The target is a SAM domain-containing protein from Archaea.

Target sequence: MSYEILWDDKVRDFLRKIHKDESRRIIKKVNSIVDDPRHYLETLVDIRSYKLRIGDFLALIDIDDLKKSISVVLIGHRKEIYKYIQRSGFNKK

Starting nanobody binder: QLQLVESGGGLVQAGGSMRLSCAASRNTFSYNAGWHRQAPGKQRELVAKIFLTTTDYADSVKGRFTISRDNTKNTVYLQMNSLKVEDTAVYYCAALELGSKSDYWGQGTQVTVSS

Backbone model:
Amino acid sequence: MSYEILWDDKVRDFLRKIHKDESRRIIKKVNSIVDDPRHYLETLVDIRSYKLRIGDFLALIDIDDLKKSISVVLIGHRKEIYKYIQRSGFNKK
Amino acid sequence: QLQLVESGGGLVQAGGSMRLSCAASRNTFSYNAGWHRQAPGKQRELVAKIFLTTTDYADSVKGRFTISRDNTKNTVYLQMNSLKVEDTAVYYCAALELGSKSDYWGQGTQVTVSS
């Protein structure tokens, strides 16, 4: 049974603003994992979340197995995402 | 600009409970939020933070305070139980957005714990 995809409002806004080829690639990649998300997702160090790499972008994804959904909660350039995690203070020094 | 408004502070007796709320002017709490406090004559200190589903707490409040959020209301909460006189402070809500140069801060709400 495939997982439902929930897109955060800020992620939707991001996808509208970037080049159409990149947003299409991101949407295609996220759709490709819905049959078994945990197989394709990697855990993040120091936070309880998952990541999906799409070229130069990184998506942060939350999984709800009870509701059979994945939530795309944050997306951006990989360097900016890792810098953001570091600024949050959850990334141990 | 993102605006944060705290509420729920006031006077409470030691041993009591209180819940603080922080409402955001847009959906920013899906990512990173925190509660800080500043007691008279002291530097502001982190109390609790939440990033996605991950939380962390200052040692002085572990087991007594709980941070949570309601994304449908763009609101972050701080549930404070077993309050001590030492918890008396102005409590500030803060948020960090991806791509922002600096944190956003609320105006603060006073919490006073009487013995």
């Amino acid at each position: 049974m495939s997982y439902e995809i929930l897109w955060d409002d800020k992620v939707r806004d991001f996808l509208r603003k970037i080049h159409k080829d990149e947003s299409r690639r991101i949407i295609k990649k996220v759709n490709s994992i819905v049959d078994d998300p945990r197989h394709y997702l990697e855990t993040l160090v120091d936070i309880r979340s998952y990541k999906l790499r799409i070229g130069d972008f990184l998506a942060l994804i939350d999984i709800d197995d009870l509701k059979k959904s994945i939530s795309v909660v944050l997306i951006g350039h990989r360097k900016e995402i890792y810098k953001y995690i570091q600024r949050s203070g959850f990334n141990k020094k | 600009q993102l605006q944060l408004v705290e509420s729920g502070g006031g006077l409470v007796q030691a041993g009591g409970s209180m819940r603080l709320s922080c409402a955001a002017s847009r959906n920013t709490f899906s990512y990173n939020a925190g509660w800080h406090r500043q007691a008279p004559g002291k530097q502001r200190e982190l109390v609790a933070k939440i990033f996605l589903t991950t939380t962390d707490y200052a040692d002085s409040v572990k087991g007594r305070f709980t941070i949570s959020r309601d994304n449908t209301k763009n609101t972050v909460y701080l549930q404070m139980n077993s309050l001590k006189v030492e918890d008396t402070a102005v409590y500030y809500c803060a948020a960090l957005e991806l791509g922002s140069k600096s944190d956003y801060w609320g105006q603060g709400t006073q919490v006073t714990v009487s013995s």

Every structure and binding outcome here is a computed prediction, and none has been measured.

## Step 1

Problem: Does T53R+L96I+E97Q leave the starting binder's predicted binding intact?

Solution: Yes, and it improves it. In CDR2, T53 only grazes target R48 and D62, whereas the longer R53 makes a backbone hydrogen bond to R48 and rests against D62, whose negative charge plausibly suits it. In CDR3, I96 keeps leucine's contacts with target Y84 and R87, and Q97 stays peripheral. Binder CDR1 also rearranges its contacts, so no single mutation earns the credit. This variant becomes the template, the best design so far, on which each step builds until another beats it.

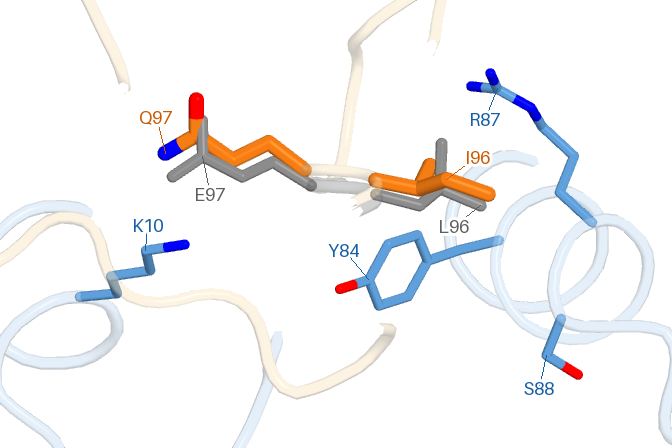
L96I+E97Q, with old side chains in gray, new ones in orange, and target K10, Y84, R87 and S88 in blue. Here and below, any dashes link polar atoms that lie close in one sampled model; the discussion ignores those that don't recur across predictions.

## Step 2

Problem: If the binder carried Y31G+N32D+Q97E, would its predicted binding get stronger?

Solution: No, it would stay about the same. In CDR1, glycine gives up the Y31 contacts with target D8 and V73, while D32 stays against target Y84 and S88. Binder E97 gains a salt bridge to target K10, and binder S30 a hydrogen bond to target D8. Gains may offset losses, and the template stands.

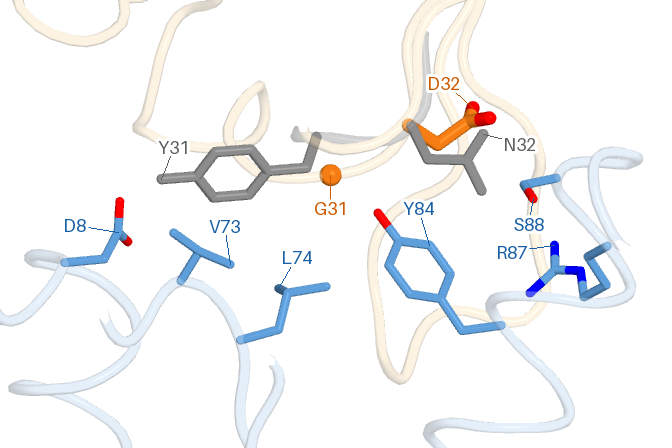
N32D+Y31G beside target D8, V73, Y84 and S88.

## Step 3

Problem: True or false: the Y31F+N32S+L98P variant is predicted to bind less tightly than the template.

Solution: True, and by a wide margin. Lacking a hydroxyl, F31 loses the hydrogen bond to target D8, and the shorter S32 loses one to the backbone of target Y84. In CDR3, L98 lies against target E80, I81 and Y84, but proline reaches only Y84. With both loops losing contacts, the blame cannot be divided.

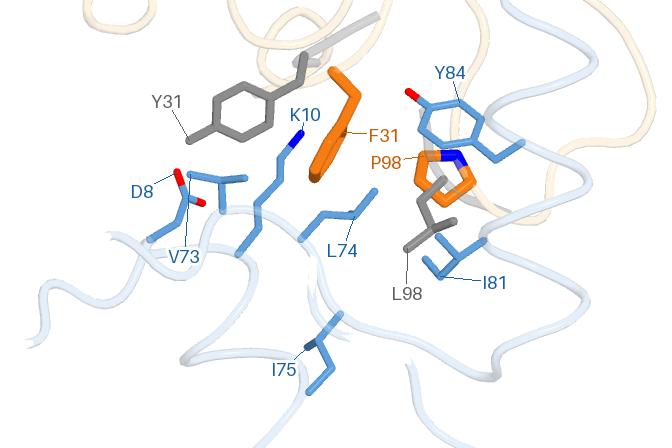
L98P+Y31F near target D8, V73, I81 and Y84.

## Step 4

Problem: Could T28V+I96L+Q97Y cost the binder some of its grip?

Solution: Yes, the modelled grip loosens. In CDR1, V28 drops threonine's backbone hydrogen bond to target K10. L96 keeps isoleucine's contacts, and Y97 only brushes target Y84. Although CDR1 finds other contacts with K10, binder S30 and Y31 lose their hydrogen bonds to target Y84 and D8, which may explain the decline.

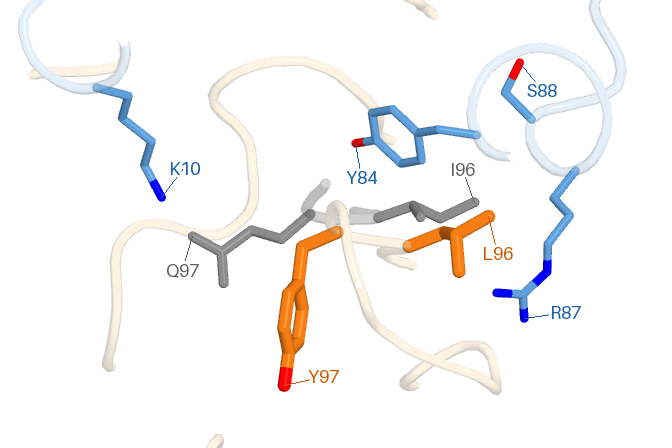
I96L+Q97Y with target K10, Y84, R87 and S88.

## Step 5

Problem: Is the F29Y+L98I+S100A variant expected to bind more tightly than the template?

Solution: No, predicted binding is far weaker. In the template, binder F29 and S100 make backbone hydrogen bonds to target K10 and R87, and binder L98 leans on a target helix. The variant cannot be placed reliably, so its contacts offer no explanation. Even conservative mutations can be costly together.

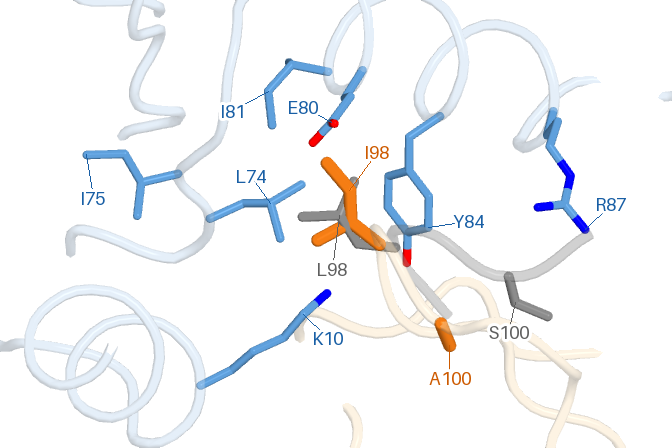
L98I+S100A near target E80, I81, Y84 and R87.

## Step 6

Problem: Does F29Q+Y31L+F51K leave binding intact?

Solution: No, it severely impairs predicted binding, and no dependable complex emerges. F51 in the template's CDR2 nestles among target I47, Y84, I85, S88 and F90. Putting lysine's charge in that largely hydrophobic pocket is probably costly, though CDR1 also loses two aromatic rings and the hydroxyl that reaches target D8.

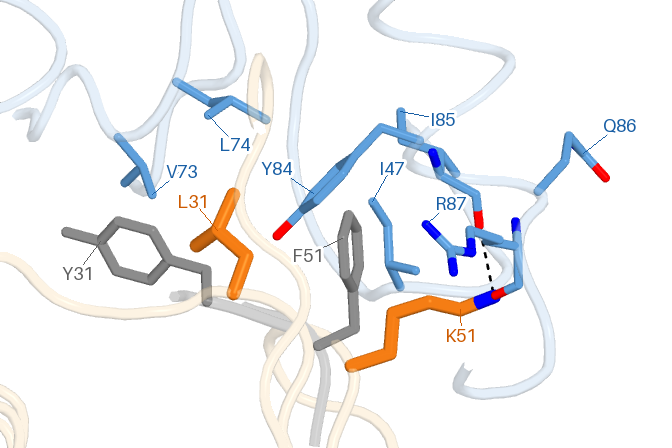
F51K+Y31L among target I47, V73, Y84 and I85.

## Step 7

Problem: If the binder carried D56Y+I96Y+L98K, would its binding get stronger?

Solution: No, it is predicted to weaken sharply. In the template, binder D56 touches target F90, while I96 and L98 sit along the helix bearing target Y84. Bulky tyrosines might crowd these sites, and lysine may be a poor partner for target I81, but the variant's position is too uncertain to tell.

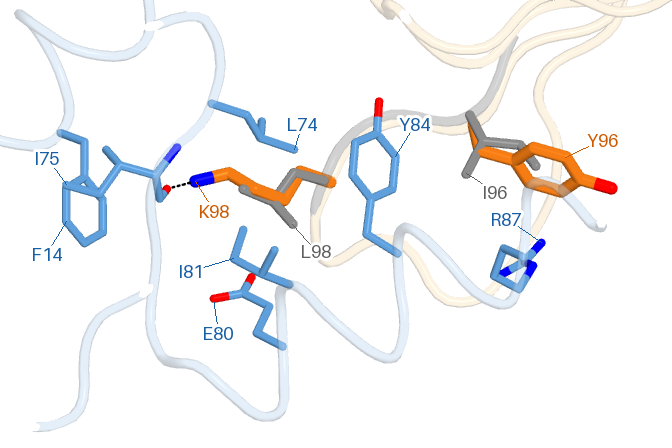
L98K+I96Y beside target E80, I81, Y84 and R87.

## Step 8

Problem: True or false: N32L+L52Q+T54W gives weaker predicted binding than the template.

Solution: True, much weaker, with no trustworthy bound structure. Leucine has no polar group to replace the N32 hydrogen bond to target Y84. In CDR2, glutamine brings polarity where L52 meets target V73, and tryptophan may be too large for threonine's place against target I47 and F90. Any of these could contribute.

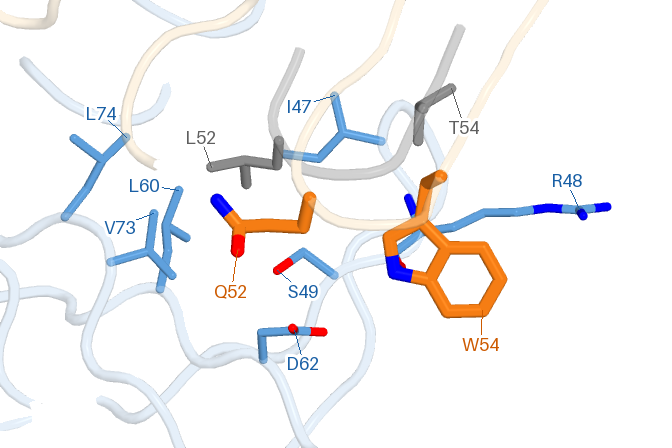
T54W+L52Q near target I47, R48, L60 and V73.

## Step 9

Problem: Could F29Y+F51Y+L52V cost the binder some of its grip?

Solution: Yes, the predicted grip loosens greatly. Y29 trades a backbone hydrogen bond to target K10 for contact with D8, and V52 keeps target V73 while adding D62. Y51 still meets target I47, Y84 and F90 but loses I85 and S88, suggesting that the pocket accommodates a hydroxyl poorly. Binder S30, N32 and K49 also lose hydrogen bonds to the target helix.

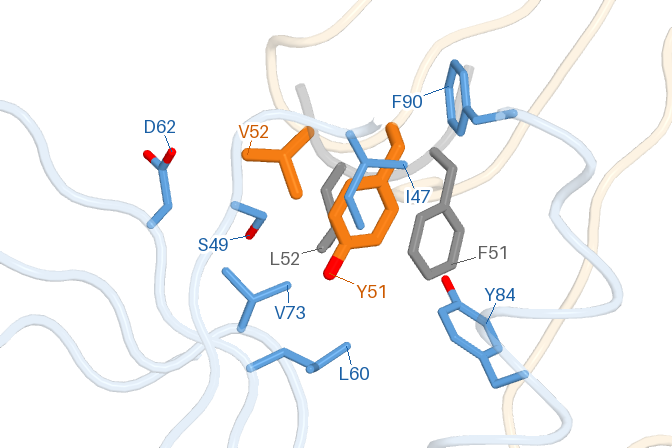
F51Y+L52V with target I47, D62, V73, Y84 and F90.

## Step 10

Problem: Does the L52M+T55I+K101W variant bind the target more tightly than the template?

Solution: No, computed binding is much weaker. In the template, binder L52 rests on target V73, while T55 and K101 only skim target F90 and R87. Replacing the well-seated leucine is one possible cause, but without a credible placement the contacts cannot settle it.

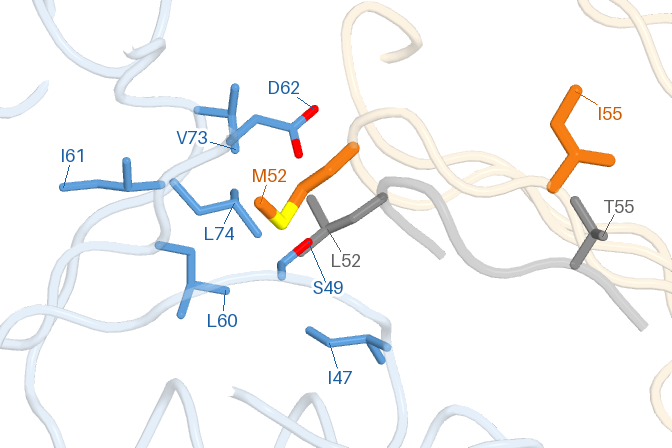
L52M+T55I near target I47, L60, D62 and V73.

## Step 11

Problem: Does N32S+I96L+Q97E leave predicted binding intact?

Solution: Yes, essentially untouched. S32 loses asparagine's hydrogen bond to target Y84, but L96 adds contact with target S88, and E97 makes a backbone hydrogen bond to target R87. CDR1 exchanges some contacts for others. Serine at 32 and leucine at 96 are thus tolerable in this combination, though the template stays as it is.

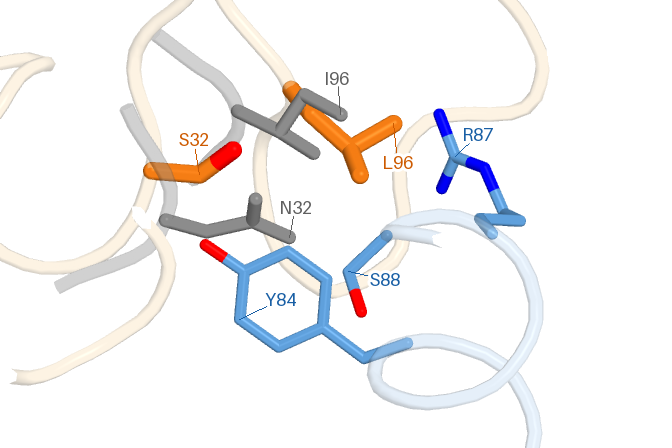
I96L+N32S beside target Y84, R87 and S88.

## Step 12

Problem: If the binder carried F51Y+K101W, would its predicted binding get stronger?

Solution: No, it would weaken drastically, leaving the binding arrangement unresolved. Binder F51 fills the pocket by target I85 and F90, whereas K101 hardly reaches target R87, so suspicion falls on the added hydroxyl. Still, both mutations appear in earlier losing variants, and neither is tested alone.

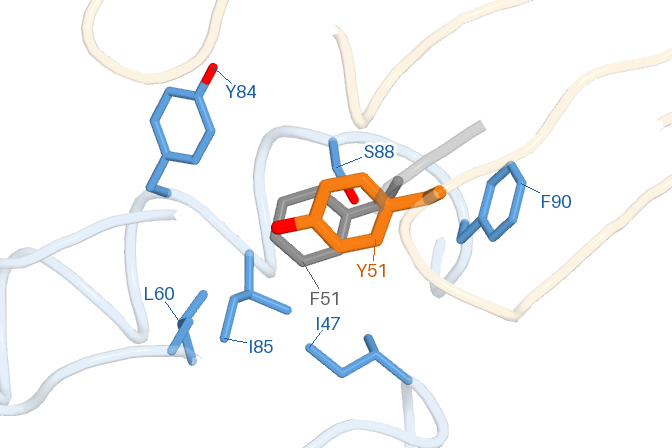
F51Y among target I47, L60, Y84, I85, S88 and F90.

## Step 13

Problem: True or false: the R53P+S100G variant is expected to bind less tightly than the template.

Solution: True, far less tightly. The template's R53 engages target R48 and D62, and its S100 makes a backbone hydrogen bond to target R87. Proline removes a positive charge and constrains CDR2, while glycine may make CDR3 floppier. These remain guesses, since the variant has no reliable position on the target.

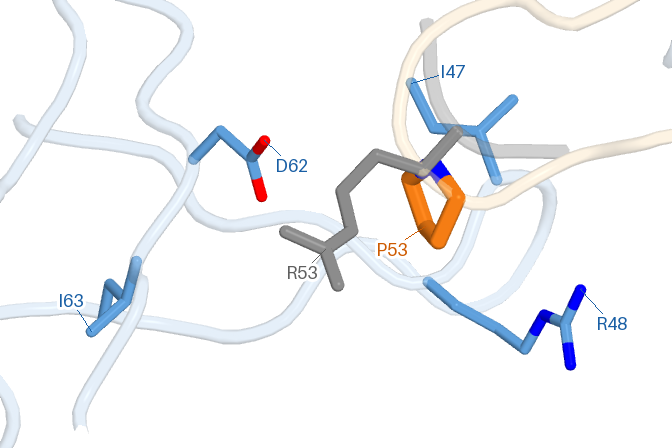
R53P near target I47, R48, D62 and I63.

## Step 14

Problem: Could R53A+T55F cost the binder some of its grip?

Solution: Yes, the computed grip loosens. A53 touches target R48 but loses arginine's backbone hydrogen bond to it, along with the contact with target D62. F55 makes no lasting contact where threonine grazed target F90. Losing D62 is a plausible cause, although CDR1 contacts shift too.

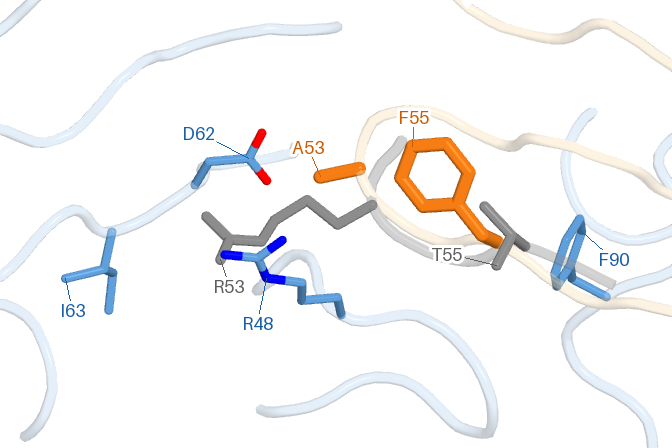
R53A+T55F with target R48, D62, I63 and F90.

## Step 15

Problem: Is the F29Y+R53M variant predicted to bind more tightly than the template?

Solution: No, it fares far worse and cannot be positioned with confidence. Methionine keeps much of arginine's length but offers target D62 no positive charge. Binder F29 bonds to target K10 through the backbone, which tyrosine could in principle also do, yet F29Y again accompanies a large loss. Either mutation may be responsible.

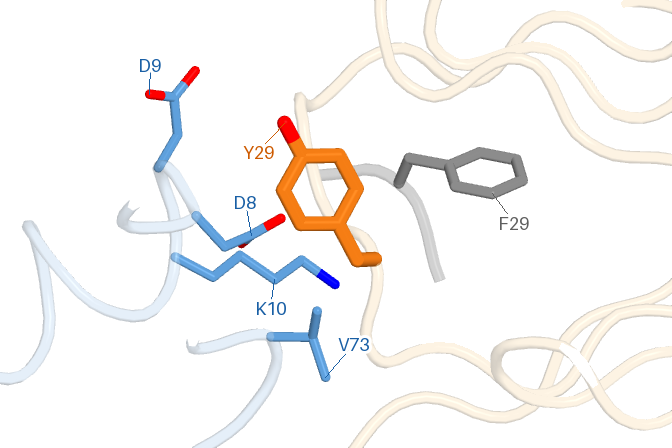
F29Y, with the variant laid onto the earlier design's pose, near target D8, D9, K10 and V73.

## Step 16

Problem: Does S30N+D56S+L98Q leave binding intact?

Solution: Yes, predicted binding is about the same. N30 loses serine's hydrogen bond to target Y84, and S56 preserves the contact with target F90. Q98 gives up target E80 and I81 but stays on Y84 and hydrogen bonds to the backbone of target I75. That bond may repay the lost packing. The template is unchanged.

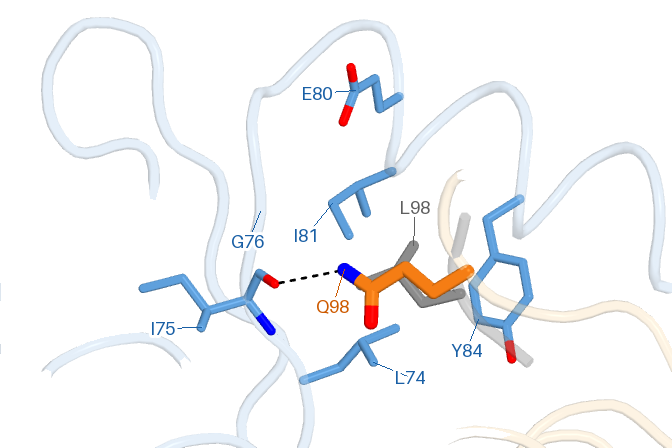
L98Q beside target I75, E80, I81 and Y84.

## Step 17

Problem: If the binder carried S30V+S102P, would its predicted binding get stronger?

Solution: Yes, it would, and both mutations join the template. Binder S30 had a hydrogen bond to target Y84 and S102 brushed target R87, yet neither replacement makes a persistent contact. Binder R26 and F29 engage target K10 in new ways, while binder S100 loses its bond to R87. The contacts do not readily explain the gain, though proline might steady CDR3.

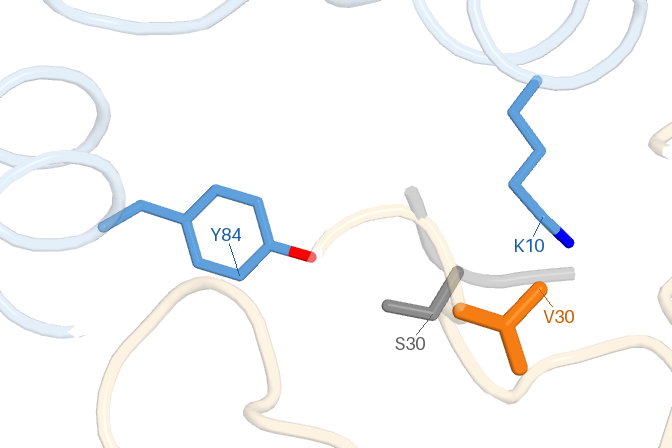
S30V near target K10 and Y84.

## Step 18

Problem: True or false: the F29K+N32S+S100P variant binds less tightly than the updated template.

Solution: False; it is predicted to bind more tightly and becomes the template. Where F29 lay against target K10, K29 forms a salt bridge with target D8. S32 stays against target Y84 but moves its hydrogen bond to target S88. P100, like the serine it replaces, has no stable contact, but its neighbours G99 and K101 gain backbone hydrogen bonds to target R87. Charge pairing and loop shape may both help.

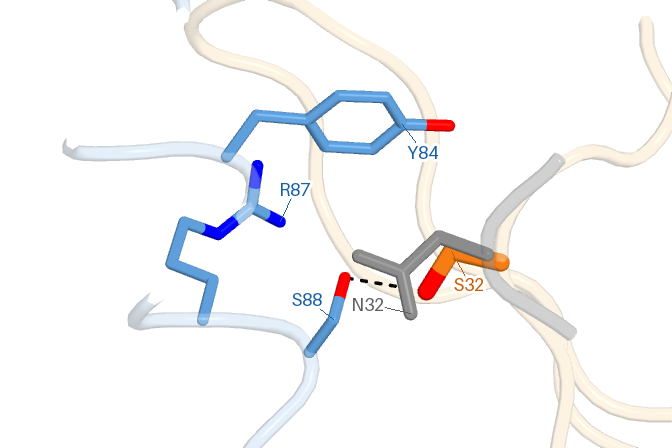
N32S beside target Y84, R87 and S88.

## Step 19

Problem: Does the R53G+T54S+I96L variant bind more tightly than this template?

Solution: No, modelled binding is far weaker. Glycine removes the salt bridge that R53 now makes with target D62. S54 keeps its hydrogen bond to target R48 but, lacking threonine's methyl group, loses target I47. L96 retains its backbone bond to target Y84 while no longer packing against Y84 or S88. Binder K29 also loses its salt bridge, so the damage may be cumulative.

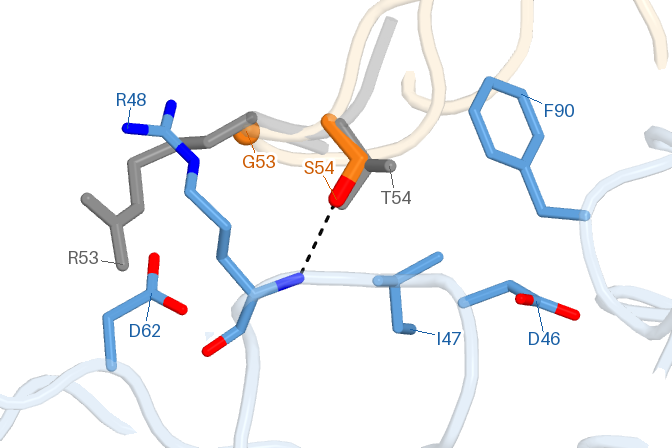
T54S+R53G near target I47, R48, D62 and F90.

## What the predictions favor

The best design is the template from step 18, predicted to bind far better than the start. It carries F29K+S30V+N32S+T53R+L96I+E97Q+S100P+S102P.

Final sequence: QLQLVESGGGLVQAGGSMRLSCAASRNTKVYSAGWHRQAPGKQRELVAKIFLRTTDYADSVKGRFTISRDNTKNTVYLQMNSLKVEDTAVYYCAAIQLGPKPDYWGQGTQVTVSS

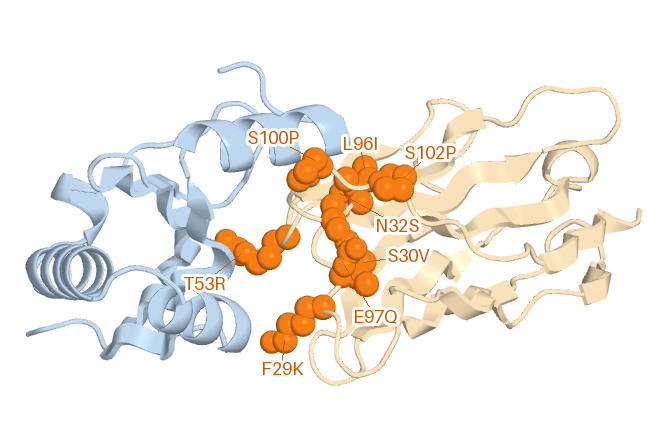
The whole final complex, with the target in pale blue, the binder in pale orange, and side chains that differ from the start as orange spheres.

The predictions favor a hydrophobic centre in CDR2. Binder F51 occupies the pocket formed by target I47, L60, Y84, I85, S88 and F90, flanked by binder L52 on target L60 and V73 and binder T54 on target I47 and F90. Along the target helix, they favor medium-sized aliphatic side chains at binder 96 and 98 and a small polar one at 32, although glutamine at 98 is tolerated in one combination.

Around this centre, they favor complementary charges: binder K29 with target D8, binder R53 with target D62, and binder D103 with target R87. Backbone hydrogen bonds from CDR3 also hold R87, and prolines at binder 100 and 102 may help shape that loop.

Because mutations always come in groups, the warnings are associations. Every variant that replaces binder F51, L52, R53 or T54 is predicted to bind more weakly, as is every one with tyrosine at 29, tryptophan at 101, or proline, isoleucine or lysine at 98. The predictions favor avoiding these changes, keeping charge and hydroxyl groups off position 51, and seeking gains at the charged rim and in loop shape.